# Side-chain replacements in a minibinder directed at archaeal Rpo11

A binder must cover exposed hydrophobic side chains without leaving neighbouring charges stripped of water and unpaired. This problem arose on Rpo11, a subunit of the archaeal DNA-directed RNA polymerase, at a largely helical site where aliphatic and aromatic residues lay among lysines and acidic groups.

Target sequence: MELNIIKEEKDMLQVELVGETHTLANILKEELYEDPKVKGAAYVKEDSLTSNPRIVIRTSGKKPMTALKDAAKRIQKQTDDFVSKFERAN

Starting sequence of the 88-residue minibinder: SEEEEEEEEEEEELLLLFRKIQIKLNAVSVIKAAEEYTKNPELAEKFKKIMKELIEEFDKADDPEAADEAIEKLNEASEEFLEELAEQ

Structure prediction before any mutation:
């Protein structure tokens, strides 16, 4: 898996998630909207399932890369919590 | 040069987070699909058990090769589940 920075500005970041699925890209986009400093998050889709997913992130008051890391950490915690629930609950 | 090294470290940290998320989302997706879409309770229990065991194996992996091996097993089990789900 590789992260390819397509364009980076003070308040905008476009990244390509090489080797990732469109599922992860959509989940990241939706989680980014939970951050009040994220002003826009868009999934950029080329033409087919063979293209790598791209995400455009616009922020105010926080670097776009930081917002992306924060969203990823929240998703990781959510998946860990979900897994723990299955281990306990049976 | 130091700027380039700092940027590489940030990217590497983010990539590790994405890898952890991807693996656990894949496993969670199989567990959820087994509970929601499987018409056969035995099939559902089979894959839930497989996924829980593989998540534990991944969590115990201490080096990159062991982690990569566990990831490969998780991906193979997910593909097998999707094939069996399509056949039910």

All structures and binding changes described here were computational predictions, not experimental observations. Each mutant was compared with the parent sequence, meaning the best design at that point.

## 1. L15A, F18T and K24W

In binder helix 1, L15 touched target E2 and L3, F18 lay against target M1, L3, L17, L28, L68 and A72, and K24 formed a salt bridge with target D80. Predicted binding went down with L15A, F18T and K24W. No reliable complex emerged. Losing the well-surrounded phenyl ring was a plausible cause, although it was not tested alone.

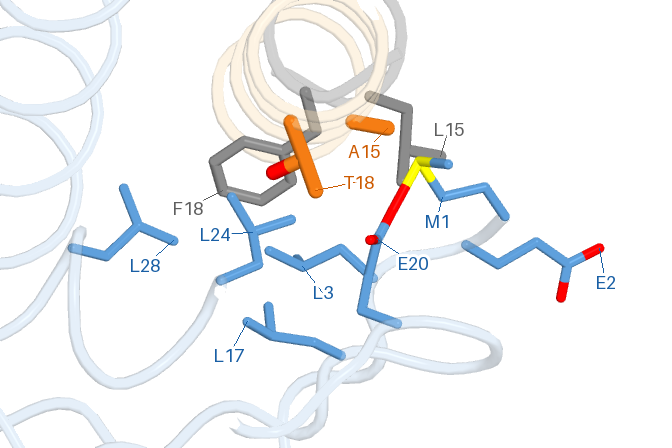
F18T and L15A, with old side chains in gray, new ones in orange, and target residues including M1, L3 and L28 in blue. Dashes in these pictures mark polar contacts in a single prediction; the description keeps to bonds found in a majority of the models.

## 2. V28I

V28I enlarged a helix 1 residue that touched target F82. According to the model, it probably enhanced recognition, and the mutant became the parent sequence. Isoleucine also reached target T79 and V83, suggesting better hydrophobic coverage. Elsewhere, binder E11 met target I5, while binder K20 left target Q76.

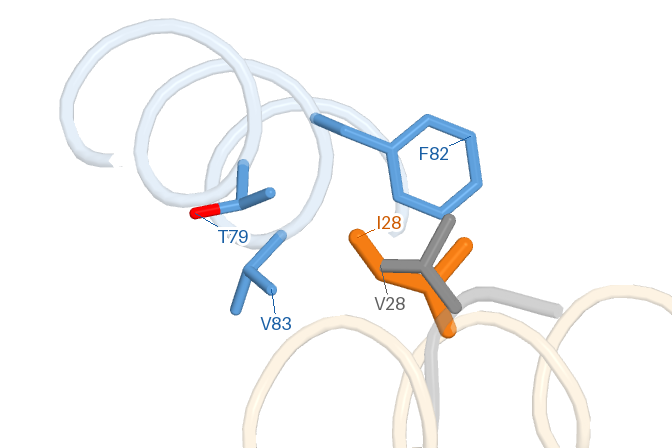
V28I beside target T79, F82 and V83.

## 3. L14W, Q22M and K52D

Binder L14 rested on target L3, L68 and K69, while Q22 grazed target E20, T21 and L24. In helix 2, K52 touched target F86 and paired with target E87. The predicted effect of L14W, Q22M and K52D was strongly unfavorable. The binder could not be placed with confidence. Tryptophan's bulk or repulsion between aspartate and target E87 may have contributed.

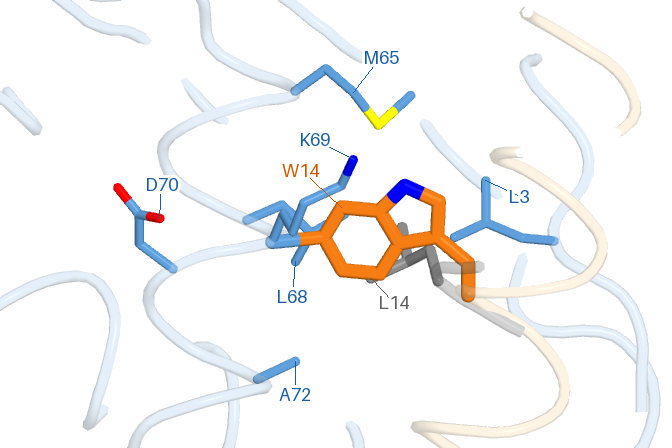
L14W beside target L3, M65, L68 and K69.

## 4. L25H

L25H replaced a helix 1 leucine lying against target I27 and T79. The prediction was that binding fell. Histidine retained only target I27, although binder R19 gained target M1. A polar ring probably fitted here less well than a branched aliphatic chain.

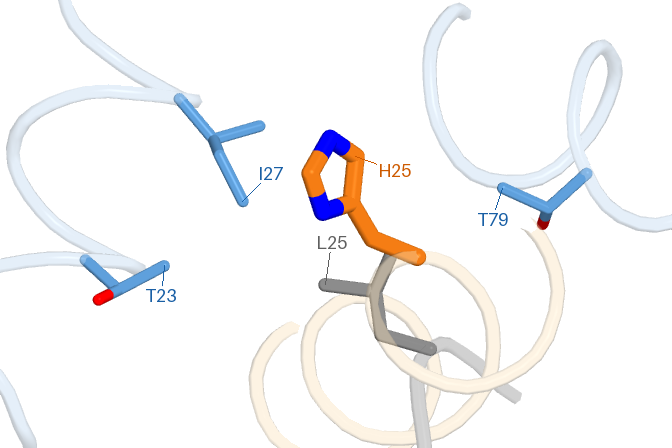
L25H with target T23, I27 and T79.

## 5. L25F

The same leucine, touching target I27 and T79, was next exchanged for phenylalanine. In the model, L25F probably impaired recognition. The ring kept both partners and added target I75, and binder K20 regained target Q76. The contacts therefore did not explain the decline, though both replacements together suggested a preference for leucine's shape.

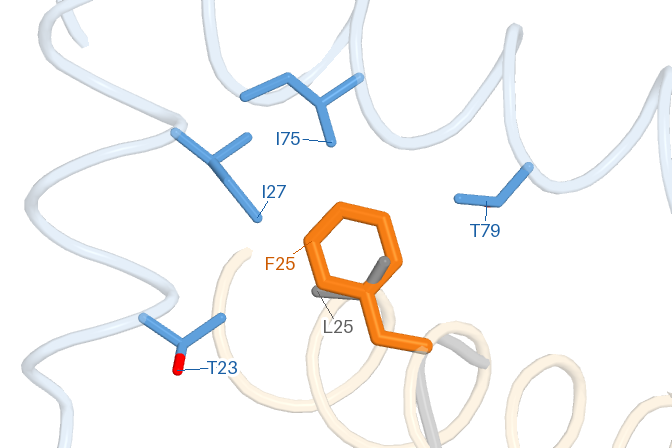
L25F with target I27, I75 and T79.

## 6. E10Q, I28H and K48D

Binder E10 touched target M65, I28 covered target T79, F82 and V83, and K48 reached target F86 from helix 2. The computed effect of E10Q, I28H and K48D was highly unfavorable. No dependable arrangement was found. Placing histidine and aspartate against hydrophobic surface was probably costly, but their effects could not be separated.

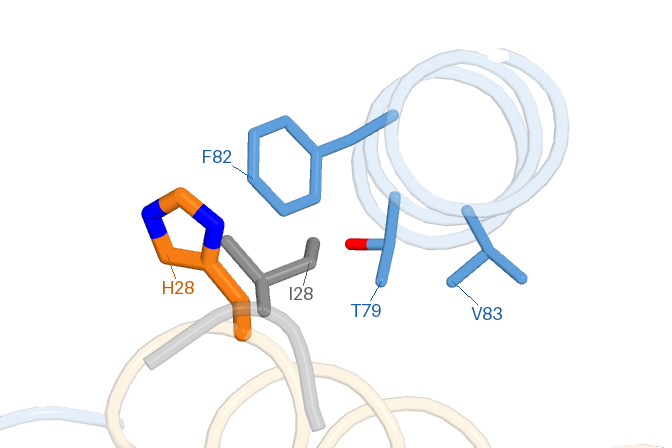
I28H facing target T79, F82 and V83.

## 7. I21F, K24R and I55R

Binder I21 sat among target L24, A72, I75 and Q76, K24 paired with target D80, and I55 in helix 2 touched target V83. With I21F, K24R and I55R, predicted binding dropped sharply. The bound geometry was uncertain. Crowding at position 21 and a charge beside target V83 were both possible causes.

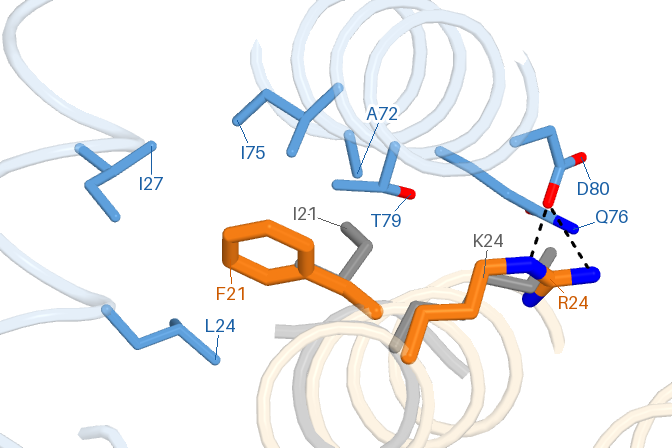
I21F and K24R near target A72, I75, Q76 and D80.

## 8. L14W, L15M and K20V

Along helix 1, L14 contacted target L3, L68 and K69, L15 covered target M1, E2 and L3, and K20 skimmed target Q76. The model indicated that L14W, L15M and K20V probably impaired recognition. Tryptophan added target M65, but methionine only brushed target M1 and valine scarcely reached target Q76. Binder F18 lost target L24 and binder E11 lost target I5, suggesting disturbed packing nearby.

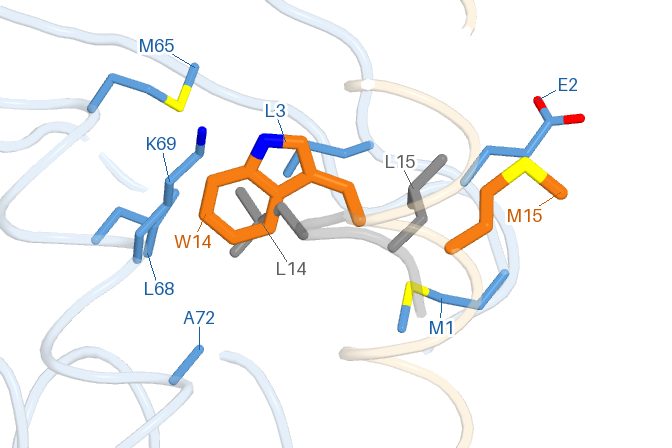
L14W and L15M near target M1, L3, M65 and L68.

## 9. L15I, I21A and I28A

Binder L15 lay on the target's first three residues, I21 on target L24, A72, I75 and Q76, and I28 on target T79, F82 and V83. The predicted effect of L15I, I21A and I28A was roughly neutral, and the parent sequence was retained. The new residues kept only target L3, I75 and F82, respectively. Gains elsewhere may have compensated, including a backbone hydrogen bond between binder L17 and target Q76.

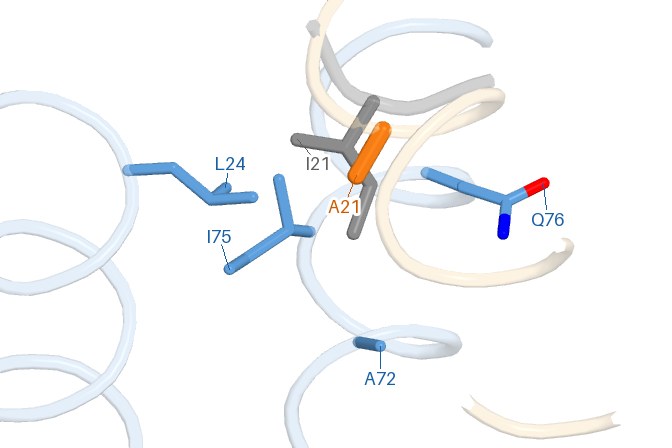
I21A among target L24, A72, I75 and Q76.

## 10. F18W, I21N and I31P

Binder F18 occupied the hydrophobic cluster around target L3, L28 and L68, I21 lay against the patch around target I75, and I31 touched target F86. For F18W, I21N and I31P, computed binding fell steeply. No credible complex resulted. An oversized ring, a buried amide or proline's disruption of helix 1 could each have been responsible.

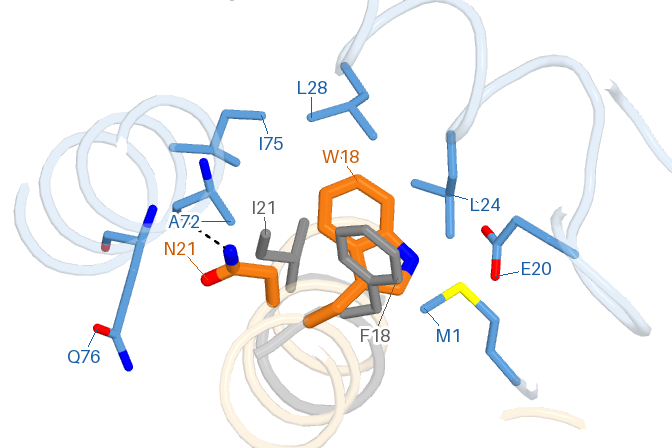
F18W and I21N near target L24, L28, A72 and I75.

## 11. Q22M

Q22M alone replaced the helix 1 glutamine that grazed target E20, T21 and L24. By the model's estimate, it probably enhanced recognition, and it was carried forward. Methionine settled against target L24, plausibly giving that leucine a better nonpolar partner. Binder K24 gained target V83, while binder E11 lost target I5. The decline in mutant 3 thus probably arose from its other replacements.

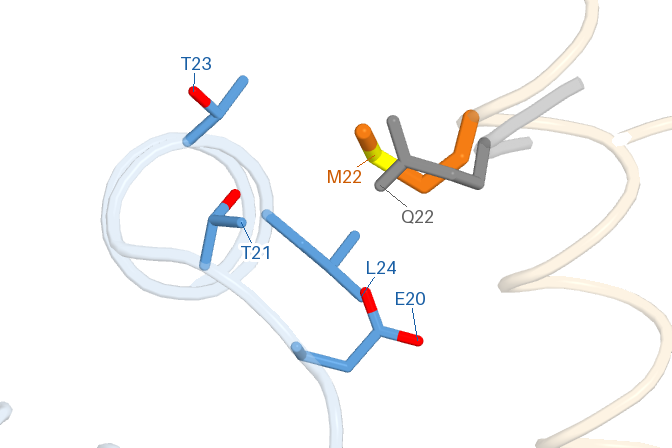
Q22M beside target E20, T21, T23 and L24.

## 12. I21H

I21H changed the helix 1 isoleucine contacting target A72, I75 and Q76. Its modelled effect on binding was strongly unfavorable. The binder had no trustworthy placement. Because alanine had been tolerated in combination, added bulk or polarity seemed a likelier cause than the loss of isoleucine's contacts.

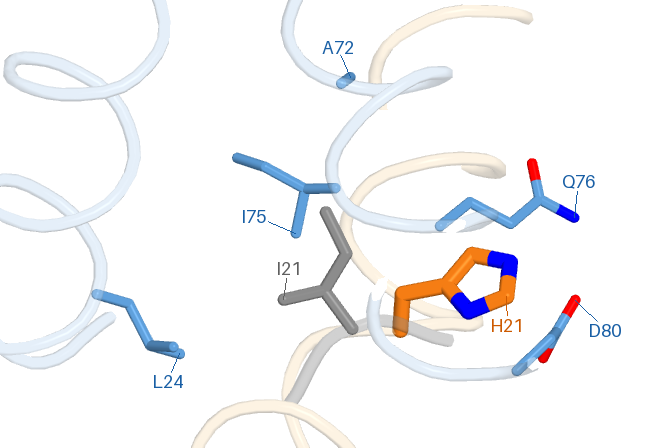
I21H among target L24, A72, I75 and Q76.

## 13. E11V, K24H and E35D

In helix 1, E11 touched target L3, K24 paired with target D80 and touched target V83, and E35 had no steady partner. Predicted binding rose with E11V, K24H and E35D, and all three entered the parent sequence. Valine kept target L3, and aspartate remained unengaged. Histidine exchanged the salt bridge for a hydrogen bond to target T79 while lying against target T79, D80 and V83. This may have helped, but no replacement was isolated.

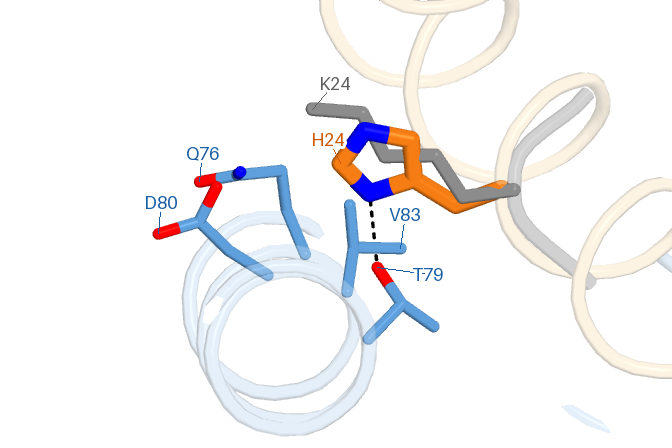
K24H with target Q76, T79, D80 and V83.

## 14. E6A

E6A removed a charge early in helix 1 that had no persistent target contact. According to the model, recognition probably remained intact, and the replacement was not adopted. Alanine was equally unengaged, consistent with a position outside the interface.

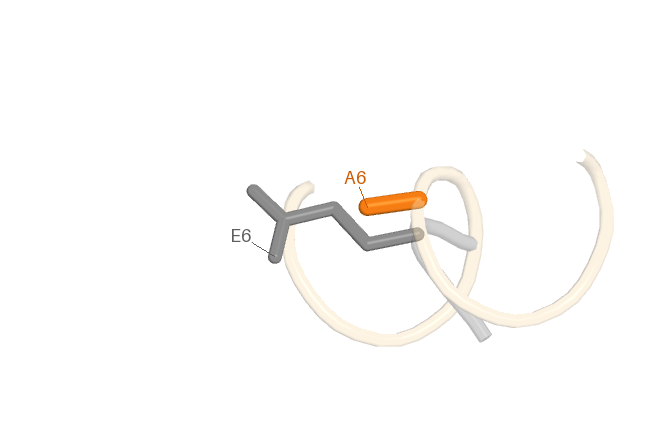
E6A, with no target residue close enough to draw.

## 15. L17M

L17M altered a helix 1 leucine resting on target A72, K73 and Q76. The computed effect was about neutral, leaving the parent sequence unchanged. Methionine touched target K69 and A72, while target D80 gained a salt bridge from binder K20 and a hydrogen bond from binder H24. Gains and losses apparently balanced.

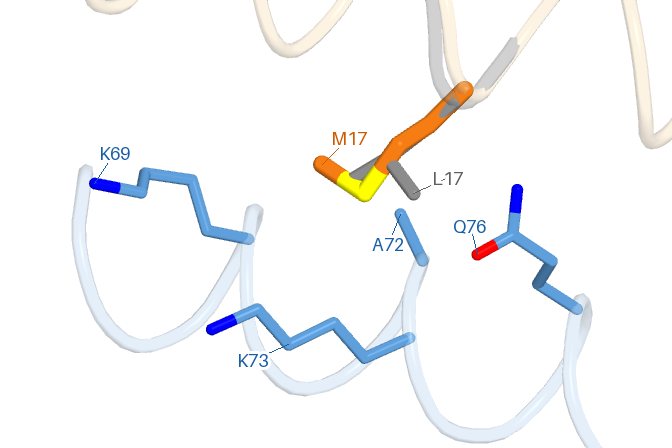
L17M beside target K69, A72, K73 and Q76.

## 16. K52I

K52I replaced the helix 2 lysine lying against target F86 and E87. The prediction was that binding went down. Isoleucine kept both contacts, so the likely loss was the positive charge near target E87, which had formed a salt bridge in an earlier parent sequence.

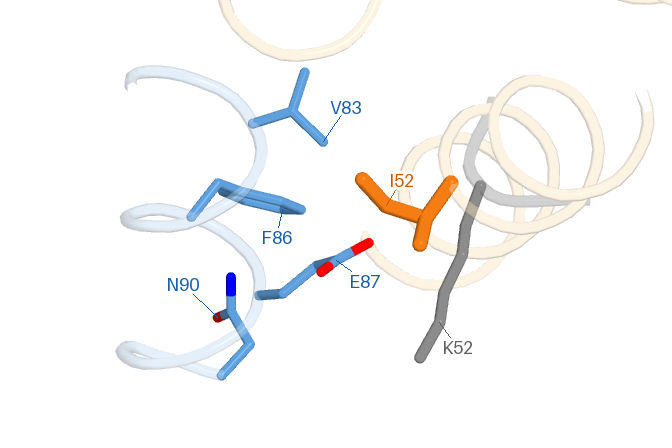
K52I near target V83, F86, E87 and N90.

## What the predictions favored at this site

The best design was mutant 13, which carried E11V, Q22M, K24H, V28I and E35D. It had a confidently modelled interface and was predicted to bind far better than the starting design.

Final sequence: SEEEEEEEEEVEELLLLFRKIMIHLNAISVIKAADEYTKNPELAEKFKKIMKELIEEFDKADDPEAADEAIEKLNEASEEFLEELAEQ

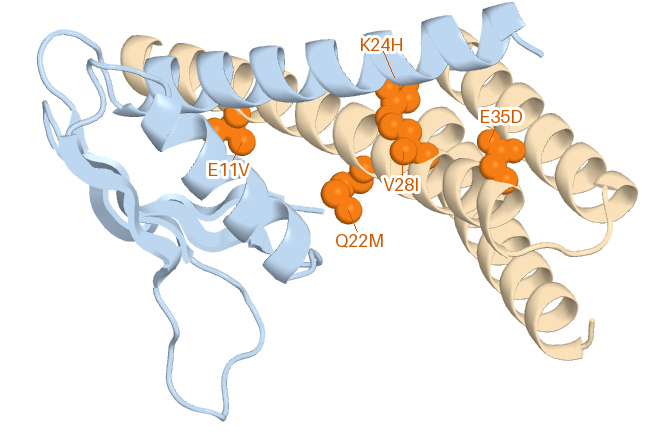
The final complex, with the target in pale blue, the binder in pale orange, and side chains differing from the start as orange spheres.

The predictions favored a hydrophobic face along binder helix 1. L14, L15 and F18 covered the region around target L3, I21 and L25 met target I75 and T79, and I28 and I31 reached target F82, V83 and F86. Single replacements supported methionine over glutamine at position 22 and isoleucine over valine at 28, while position 17 accepted leucine or methionine.

Around this face, the favored design placed complementary polar groups: binder E10 and E13 paired with target K69, binder H24 hydrogen-bonded to target T79, and binder K52 kept a positive charge near target E87. Helix 2 also set I55 against target V83.

The predictions disfavored rings at binder position 25, bulky or polar residues at 21, and loss of the lysine at 52. Evidence against tryptophan at 14, replacement of F18, histidine at 28 and proline at 31 came only from combined mutants. Overall, the model appeared to reward side-chain shape and charge suited to the local surface more than additional contacts alone.